Designing a minibinder against a DUF2007 domain-containing protein from Bacteroidota

Target sequence: MENDWKRIKIFTNAIEAEIVKQMLEENGIPAVVLNKQDSSYLFGKIELYVNENAIEIAERLIEEAEGDR

Starting binder, 78 residues: SLEELVLISIAAVEAIHKFISPEEIQRGVNAIKEEDKKGPRAGLREAVEILKEMKKRLPKMYRKYLKKLIALLENVLN

Backbone model:
Amino acid sequence: MENDWKRIKIFTNAIEAEIVKQMLEENGIPAVVLNKQDSSYLFGKIELYVNENAIEIAERLIEEAEGDR
Amino acid sequence: SLEELVLISIAAVEAIHKFISPEEIQRGVNAIKEEDKKGPRAGLREAVEILKEMKKRLPKMYRKYLKKLIALLENVLN
Repeated sequence: MENDWKRIKIFTNAIEAEIVKQMLEENGIPAVVLNKQDSSYLFGKIELYVNENAIEIAERLIEEAEGDR
Repeated sequence: SLEELVLISIAAVEAIHKFISPEEIQRGVNAIKEEDKKGPRAGLREAVEILKEMKKRLPKMYRKYLKKLIALLENVLN
């Protein structure tokens, strides 16, 4: 069976989610942002998904990118 | 629309909450909203000023995104 998509992070701000998604994709990691139906388009429950085989590297990249000034 | 860009700018200021104090975030958002009462172009001018100042204090992935947003806003304002 091929990779499943797993939720690795939840945001309340769509712009924050888009920033992280763009960073992951720049590092070669496909990511999907899902905005739950009952959210406004900019705020609410915004979920970030990656393939299960990329979870560890995605989480590491996020930590490094948030610490990299 | 210009009003959508104002809303996006406010969301962008709030998106950096991990790196900027809640009080400074709120002051920035309020400043944009006050200028927006004069019209969306005034709101966007204030947003550009605030985003440029805050961008310098952020991690690279945030700076890259904000640089693109600021360029878009400046183009719309010119």

The site centred on a target helix bearing nonpolar Ile15, Ile19, Val20 and Met23, bordered by acidic Glu16, Glu26 and Glu66. The binder's fourth helix lay against this surface, while its first helix reached a target loop carrying Leu42 and Phe43.

All structures and binding outcomes here were computed from models, not measured. Each trial altered the incumbent, the best binder so far, and its substitutions were kept only if the variant took over that role.

Trial 1. The binder received aspartate in place of Ala11 and serine in place of Arg57. Ala11 had rested against target Leu42 and Phe43, and Arg57 had hydrogen-bonded through its backbone to target Arg69. The variant was predicted to bind worse. Asp11 kept a backbone hydrogen bond to target Asn13 but lost the packing, and Ser57 only grazed Arg69. A carboxylate probably suited the nonpolar loop poorly, though either substitution could have been responsible.

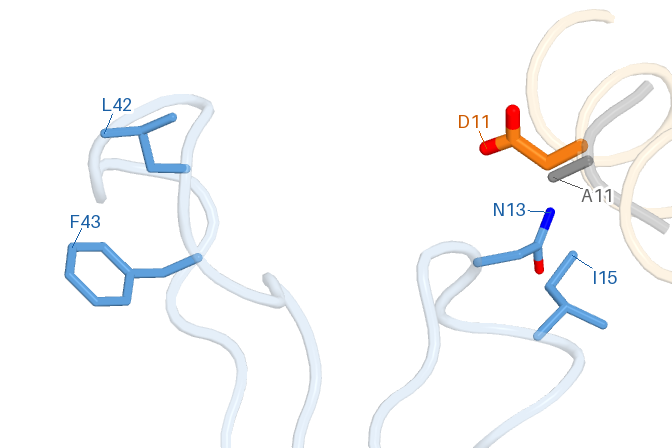
Aspartate (orange) in place of Ala11 (gray), with target Asn13, Ile15, Leu42 and Phe43 (blue). In every panel, a dashed line is a polar contact in that particular model; a bond that most other predictions lack is treated as absent in the text.

Trial 2. Arginine went in place of His17, serine in place of Lys18 and alanine in place of Leu58. His17 had hydrogen-bonded to target Glu16, Lys18 had paired with target Glu66, and Leu58 had brushed target Arg69. Together they were predicted to impair binding. None of the new residues held a steady contact, so the lost polar interactions were a plausible cause.

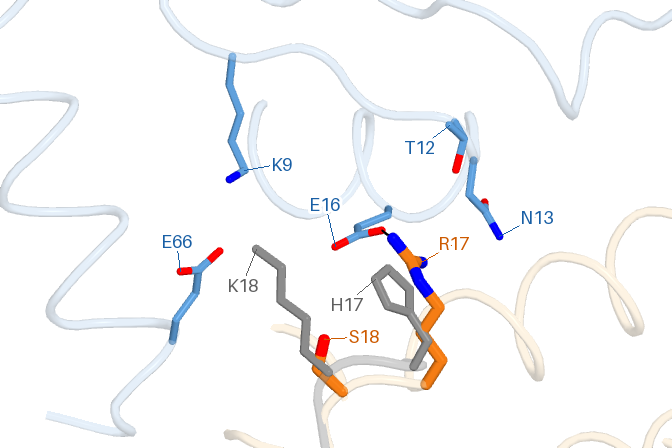
Serine in place of Lys18 and arginine in place of His17, with target Lys9, Glu16 and Glu66.

Trial 3. Valine in place of Leu7 and tryptophan in place of Leu58 changed residues that only skimmed target Leu42 and Arg69, respectively. This design was predicted to bind far worse. It had no reliable modelled pose, and the faint original contacts did not explain why.

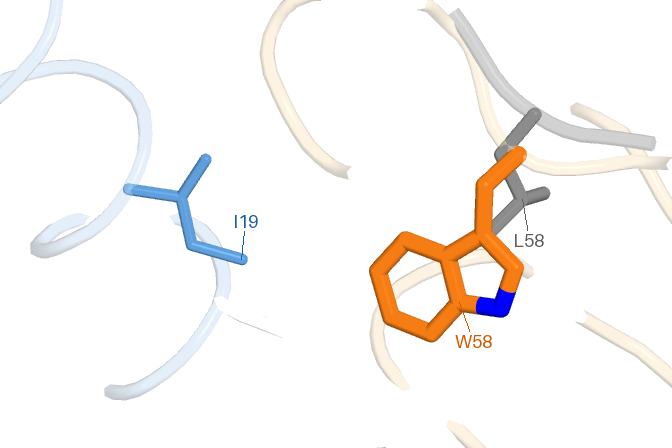
Tryptophan in place of Leu58, with target Ile19.

Trial 4. This trial put arginine in place of His17, tyrosine in place of Phe19 and tyrosine in place of Met61. His17 had bonded to target Glu16, Phe19 had grazed target Glu66, and Met61 had lain among target Ile19, Val20, Met23, Ala65 and Glu66. The set was predicted to improve binding, and the variant became the incumbent. Arg17 formed a salt bridge with Glu16, Tyr19 hydrogen-bonded to the backbone of Glu66, and Tyr61 touched Met23 while hydrogen-bonding to target Asn27. Any of these may have helped. Arg17 had made no such bridge in trial 2, suggesting that its surroundings mattered.

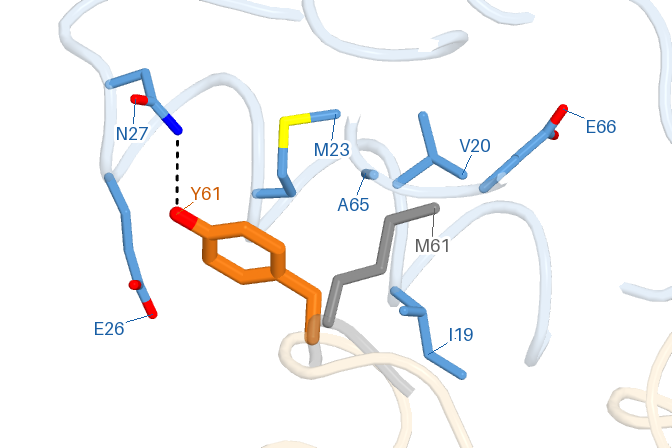
Tyrosine in place of Met61, with target Ile19, Met23 and Asn27.

Trial 5. Arginine was tried in place of Ala15, methionine in place of Tyr61 and arginine in place of Tyr62. Ala15 had sat against target Ile15 and Glu16, Tyr61 against target Met23 and Asn27, and Tyr62 against target Ile19. The combination was predicted to impair binding severely. No credible complex emerged. Since the starting binder had accommodated Met61, the long, charged arginines were the likelier cause.

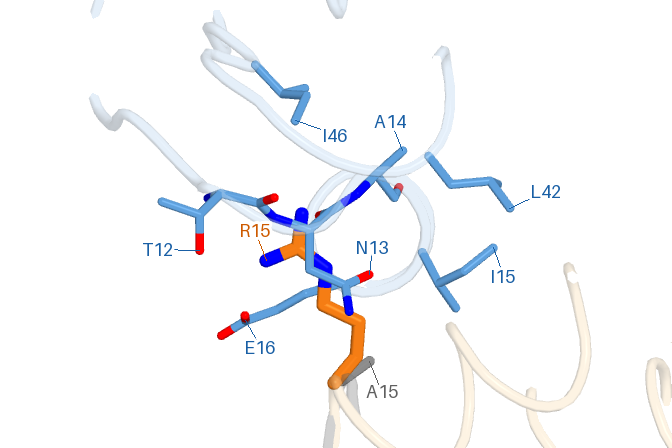
Arginine in place of Ala15, overlaid on the incumbent's pose, with target Asn13, Ile15 and Glu16.

Trial 6. The binder took methionine in place of Glu14, which had touched target Phe43, and phenylalanine in place of Tyr65, which had covered target Ile15, Glu18 and Ile19. Predicted to bind better, this variant became the incumbent. Met14 still met Phe43, and Phe65 kept its predecessor's partners while also reaching target Gln22. Both substitutions reduced polarity beside hydrophobic groups, a likely benefit, though neither was tested alone.

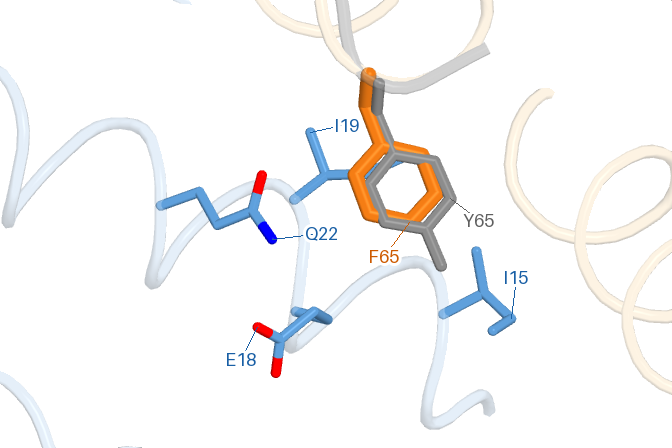
Phenylalanine in place of Tyr65, with target Ile15, Glu18, Ile19 and Gln22.

Trial 7. Arginine in place of Ile8 came with lysine in place of Arg63. Ile8 had leaned on target Leu42, while Arg63 then had no stable partner. The pair was predicted to impair binding. Arg8 nevertheless retained the Leu42 contact and gained a salt bridge to target Glu18, and Lys63 stayed unengaged. The contacts left this outcome unexplained.

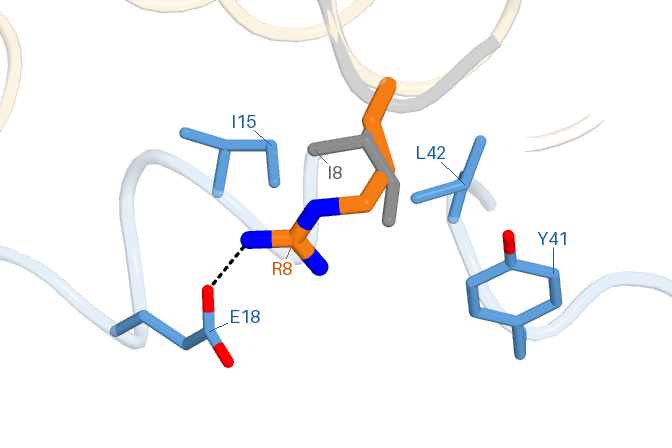
Arginine in place of Ile8, with target Glu18, Tyr41 and Leu42.

Trial 8. Leucine went in place of both Ala12, which had lightly touched target Ile15, and Tyr62, which had rested on target Ile19. The result was predicted to bind far worse and could not be placed reliably. Crowding at position 12 or loss of the ring at 62 might have been responsible.

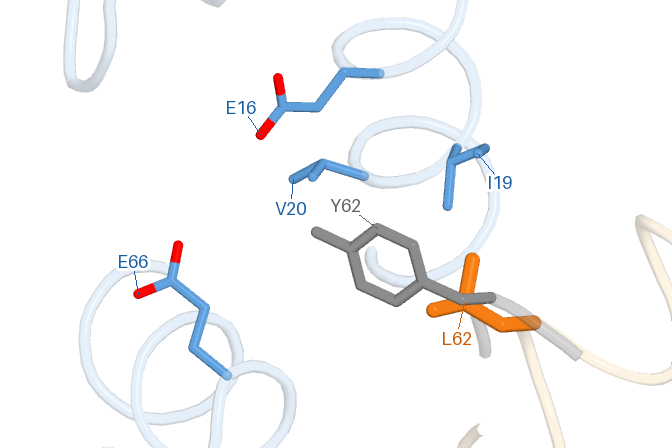
Leucine in place of Tyr62, with target Glu16, Ile19, Val20 and Glu66.

Trial 9. The substitutions were histidine in place of Ile8, tyrosine in place of Arg17 and valine in place of Tyr61. On the target, the isoleucine had contacted Leu42, the arginine Glu16, and the tyrosine Met23, Glu26 and Asn27. These changes were predicted to impair binding greatly. The pose became uncertain, perhaps because packing and a salt bridge were disturbed at once.

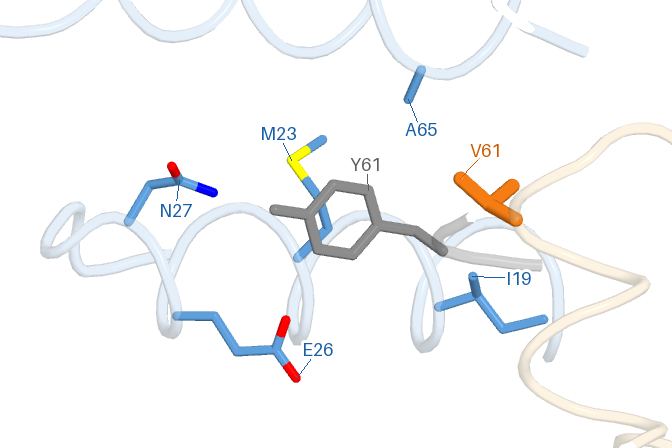
Valine in place of Tyr61, with target Met23, Glu26 and Asn27.

Trial 10. Lysine in place of Ile8 and arginine in place of Tyr62 altered the partners of target Leu42 and Ile19, respectively. The variant was predicted to bind much worse. No dependable pose remained, plausibly because charged groups now faced nonpolar patches.

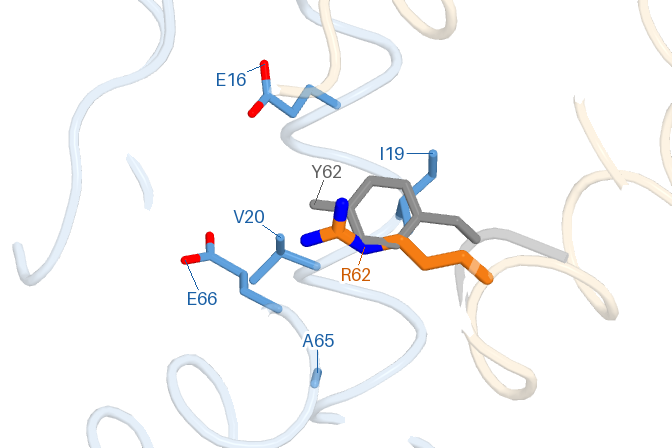
Arginine in place of Tyr62, overlaid on the incumbent's pose, with target Glu16, Ile19 and Val20.

Trial 11. Threonine stood in place of Ile8, methionine in place of Arg17 and aspartate in place of Tyr62. The old residues had engaged target Leu42, Glu16 and Ile19, respectively. This set was predicted to impair binding sharply and gave no convincing complex. Methionine could not form a salt bridge, and Asp62 may have been repelled by nearby target glutamates.

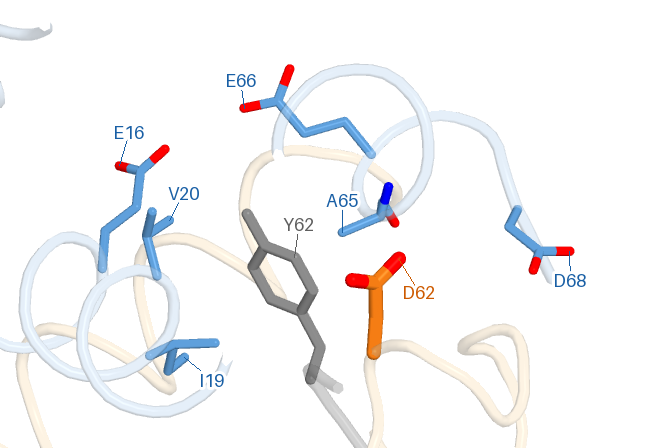
Aspartate in place of Tyr62, overlaid on the incumbent's pose, with target Glu16, Ile19 and Glu66.

Trial 12. The binder received lysine in place of Ile8 and glutamate in place of both Ala11 and Tyr19. Ile8 and Ala11 had lain against the target's nonpolar loop, and Tyr19 had bonded to the backbone of target Glu66. The design was predicted to bind far worse. Its placement was unresolved, and charges beside that loop were again a possible cause.

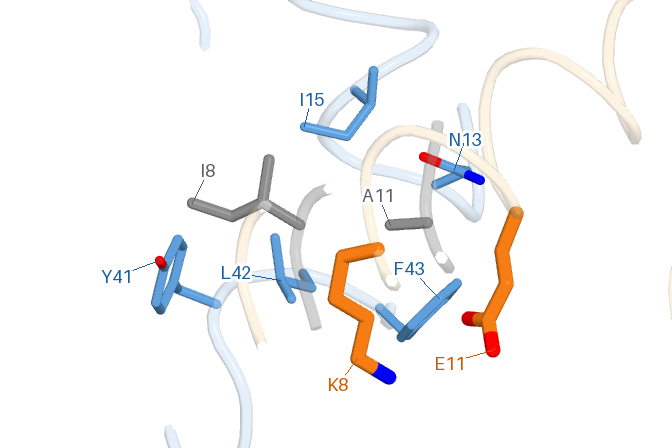
Glutamate in place of Ala11 and lysine in place of Ile8, overlaid on the incumbent's pose, with target Leu42 and Phe43.

Trial 13. Glutamine went in place of the unengaged Arg63, and asparagine in place of Phe65, which had spanned target Ile15, Glu18, Ile19 and Gln22. The pair was predicted to impair binding heavily, leaving no trustworthy pose. A small polar amide probably could not replace the ring's broad hydrophobic face.

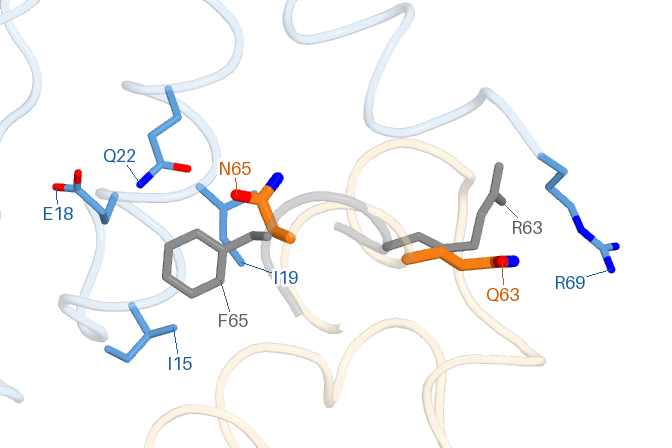
Asparagine in place of Phe65 and glutamine in place of Arg63, with target Ile15, Ile19, Gln22 and Arg69.

Trial 14. Asparagine in place of Ala11 accompanied glutamate in place of Lys60. Ala11 had nestled against target Leu42 and Phe43, and Lys60 had brushed target Asp68 and Arg69. This variant was predicted to bind far worse. Asn11 kept only the backbone bond to target Asn13, Glu60 found no partner, and binder Ile8 and Met14 lost their packing. As in trial 1, a larger polar residue at position 11 seemed to loosen contact with the loop.

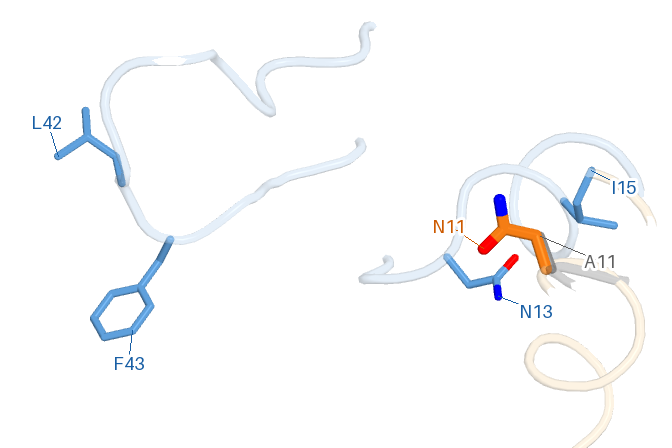
Asparagine in place of Ala11, with target Asn13, Leu42 and Phe43.

Trial 15. This trial put aspartate in place of Glu4, glutamate in place of Tyr61 and phenylalanine in place of Lys68. The originals had hydrogen-bonded to target Tyr41, Asn27 and Gln22, respectively, with Tyr61 also touching target Met23 and Glu26. The changes were predicted to impair binding severely. No reliable pose was available, but Glu61 plausibly suited neither its nonpolar nor its acidic neighbours.

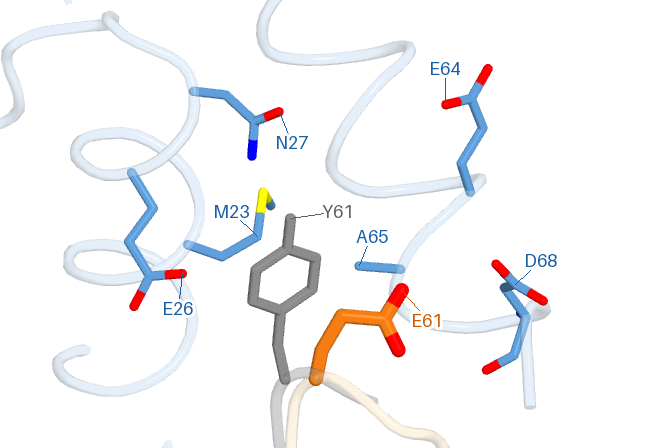
Glutamate in place of Tyr61, overlaid on the incumbent's pose, with target Met23, Glu26 and Asn27.

Trial 16. Tyrosine went in place of Ile8, the partner of target Leu42, and glutamine in place of Lys68, which had bonded to target Gln22. The binder was predicted to bind much worse, with no clear docking arrangement. The bulky ring may have fitted the loop poorly, though losing the lysine could also have mattered.

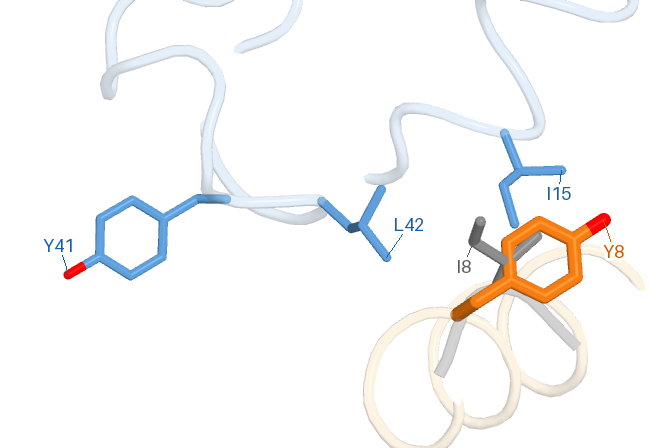
Tyrosine in place of Ile8, with target Ile15, Tyr41 and Leu42.

Trial 17. Alanine in place of Ser9 and leucine in place of Ile16 changed first-helix residues that lacked lasting target contacts. They were predicted to improve binding and were kept. Neither new residue engaged the target, but binder Lys60 gained a backbone hydrogen bond with target Asp68, and Tyr61 settled against target Ile19 and Ala65. Hydrogen bonds from binder Tyr19, Tyr61 and Lys68 disappeared. The benefit was presumably indirect, perhaps through the binder's internal packing.

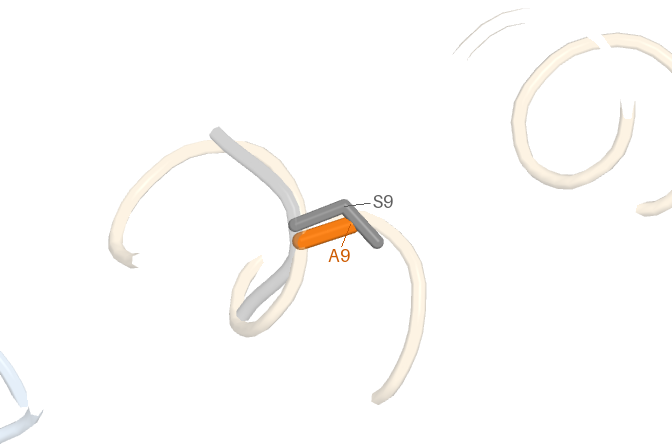
Alanine in place of Ser9, with no target residue near enough to draw.

The design from trial 17 was the best overall and was predicted to bind far better than the start. It carried Ala9, Met14, Leu16, Arg17, Tyr19, Tyr61 and Phe65.

Final sequence: SLEELVLIAIAAVMALRKYISPEEIQRGVNAIKEEDKKGPRAGLREAVEILKEMKKRLPKYYRKFLKKLIALLENVLN

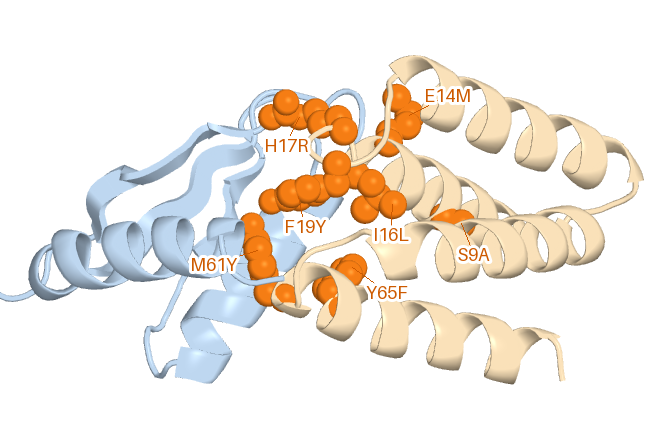
The final complex, with the target pale blue, the binder pale orange and side chains changed from the start as orange spheres.

The predictions favored a hydrophobic centre, with aromatic binder residues Tyr61, Tyr62 and Phe65 gathered around target Ile19. On the binder's first helix they favored nonpolar Ile8 and Met14 against target Leu42 and Phe43, and small alanines at the close-fitting positions 11 and 15. At the rim they favored positive charges, pairing binder Arg17 with target Glu16, binder Lys18 with target Glu66, and binder Lys64 and Lys68 with target Glu26. They disfavored variants with charge or extra bulk at binder positions 8, 11 or 15, or with small or charged replacements for the central rings. Because substitutions always came in groups, each single-position preference remained an inference.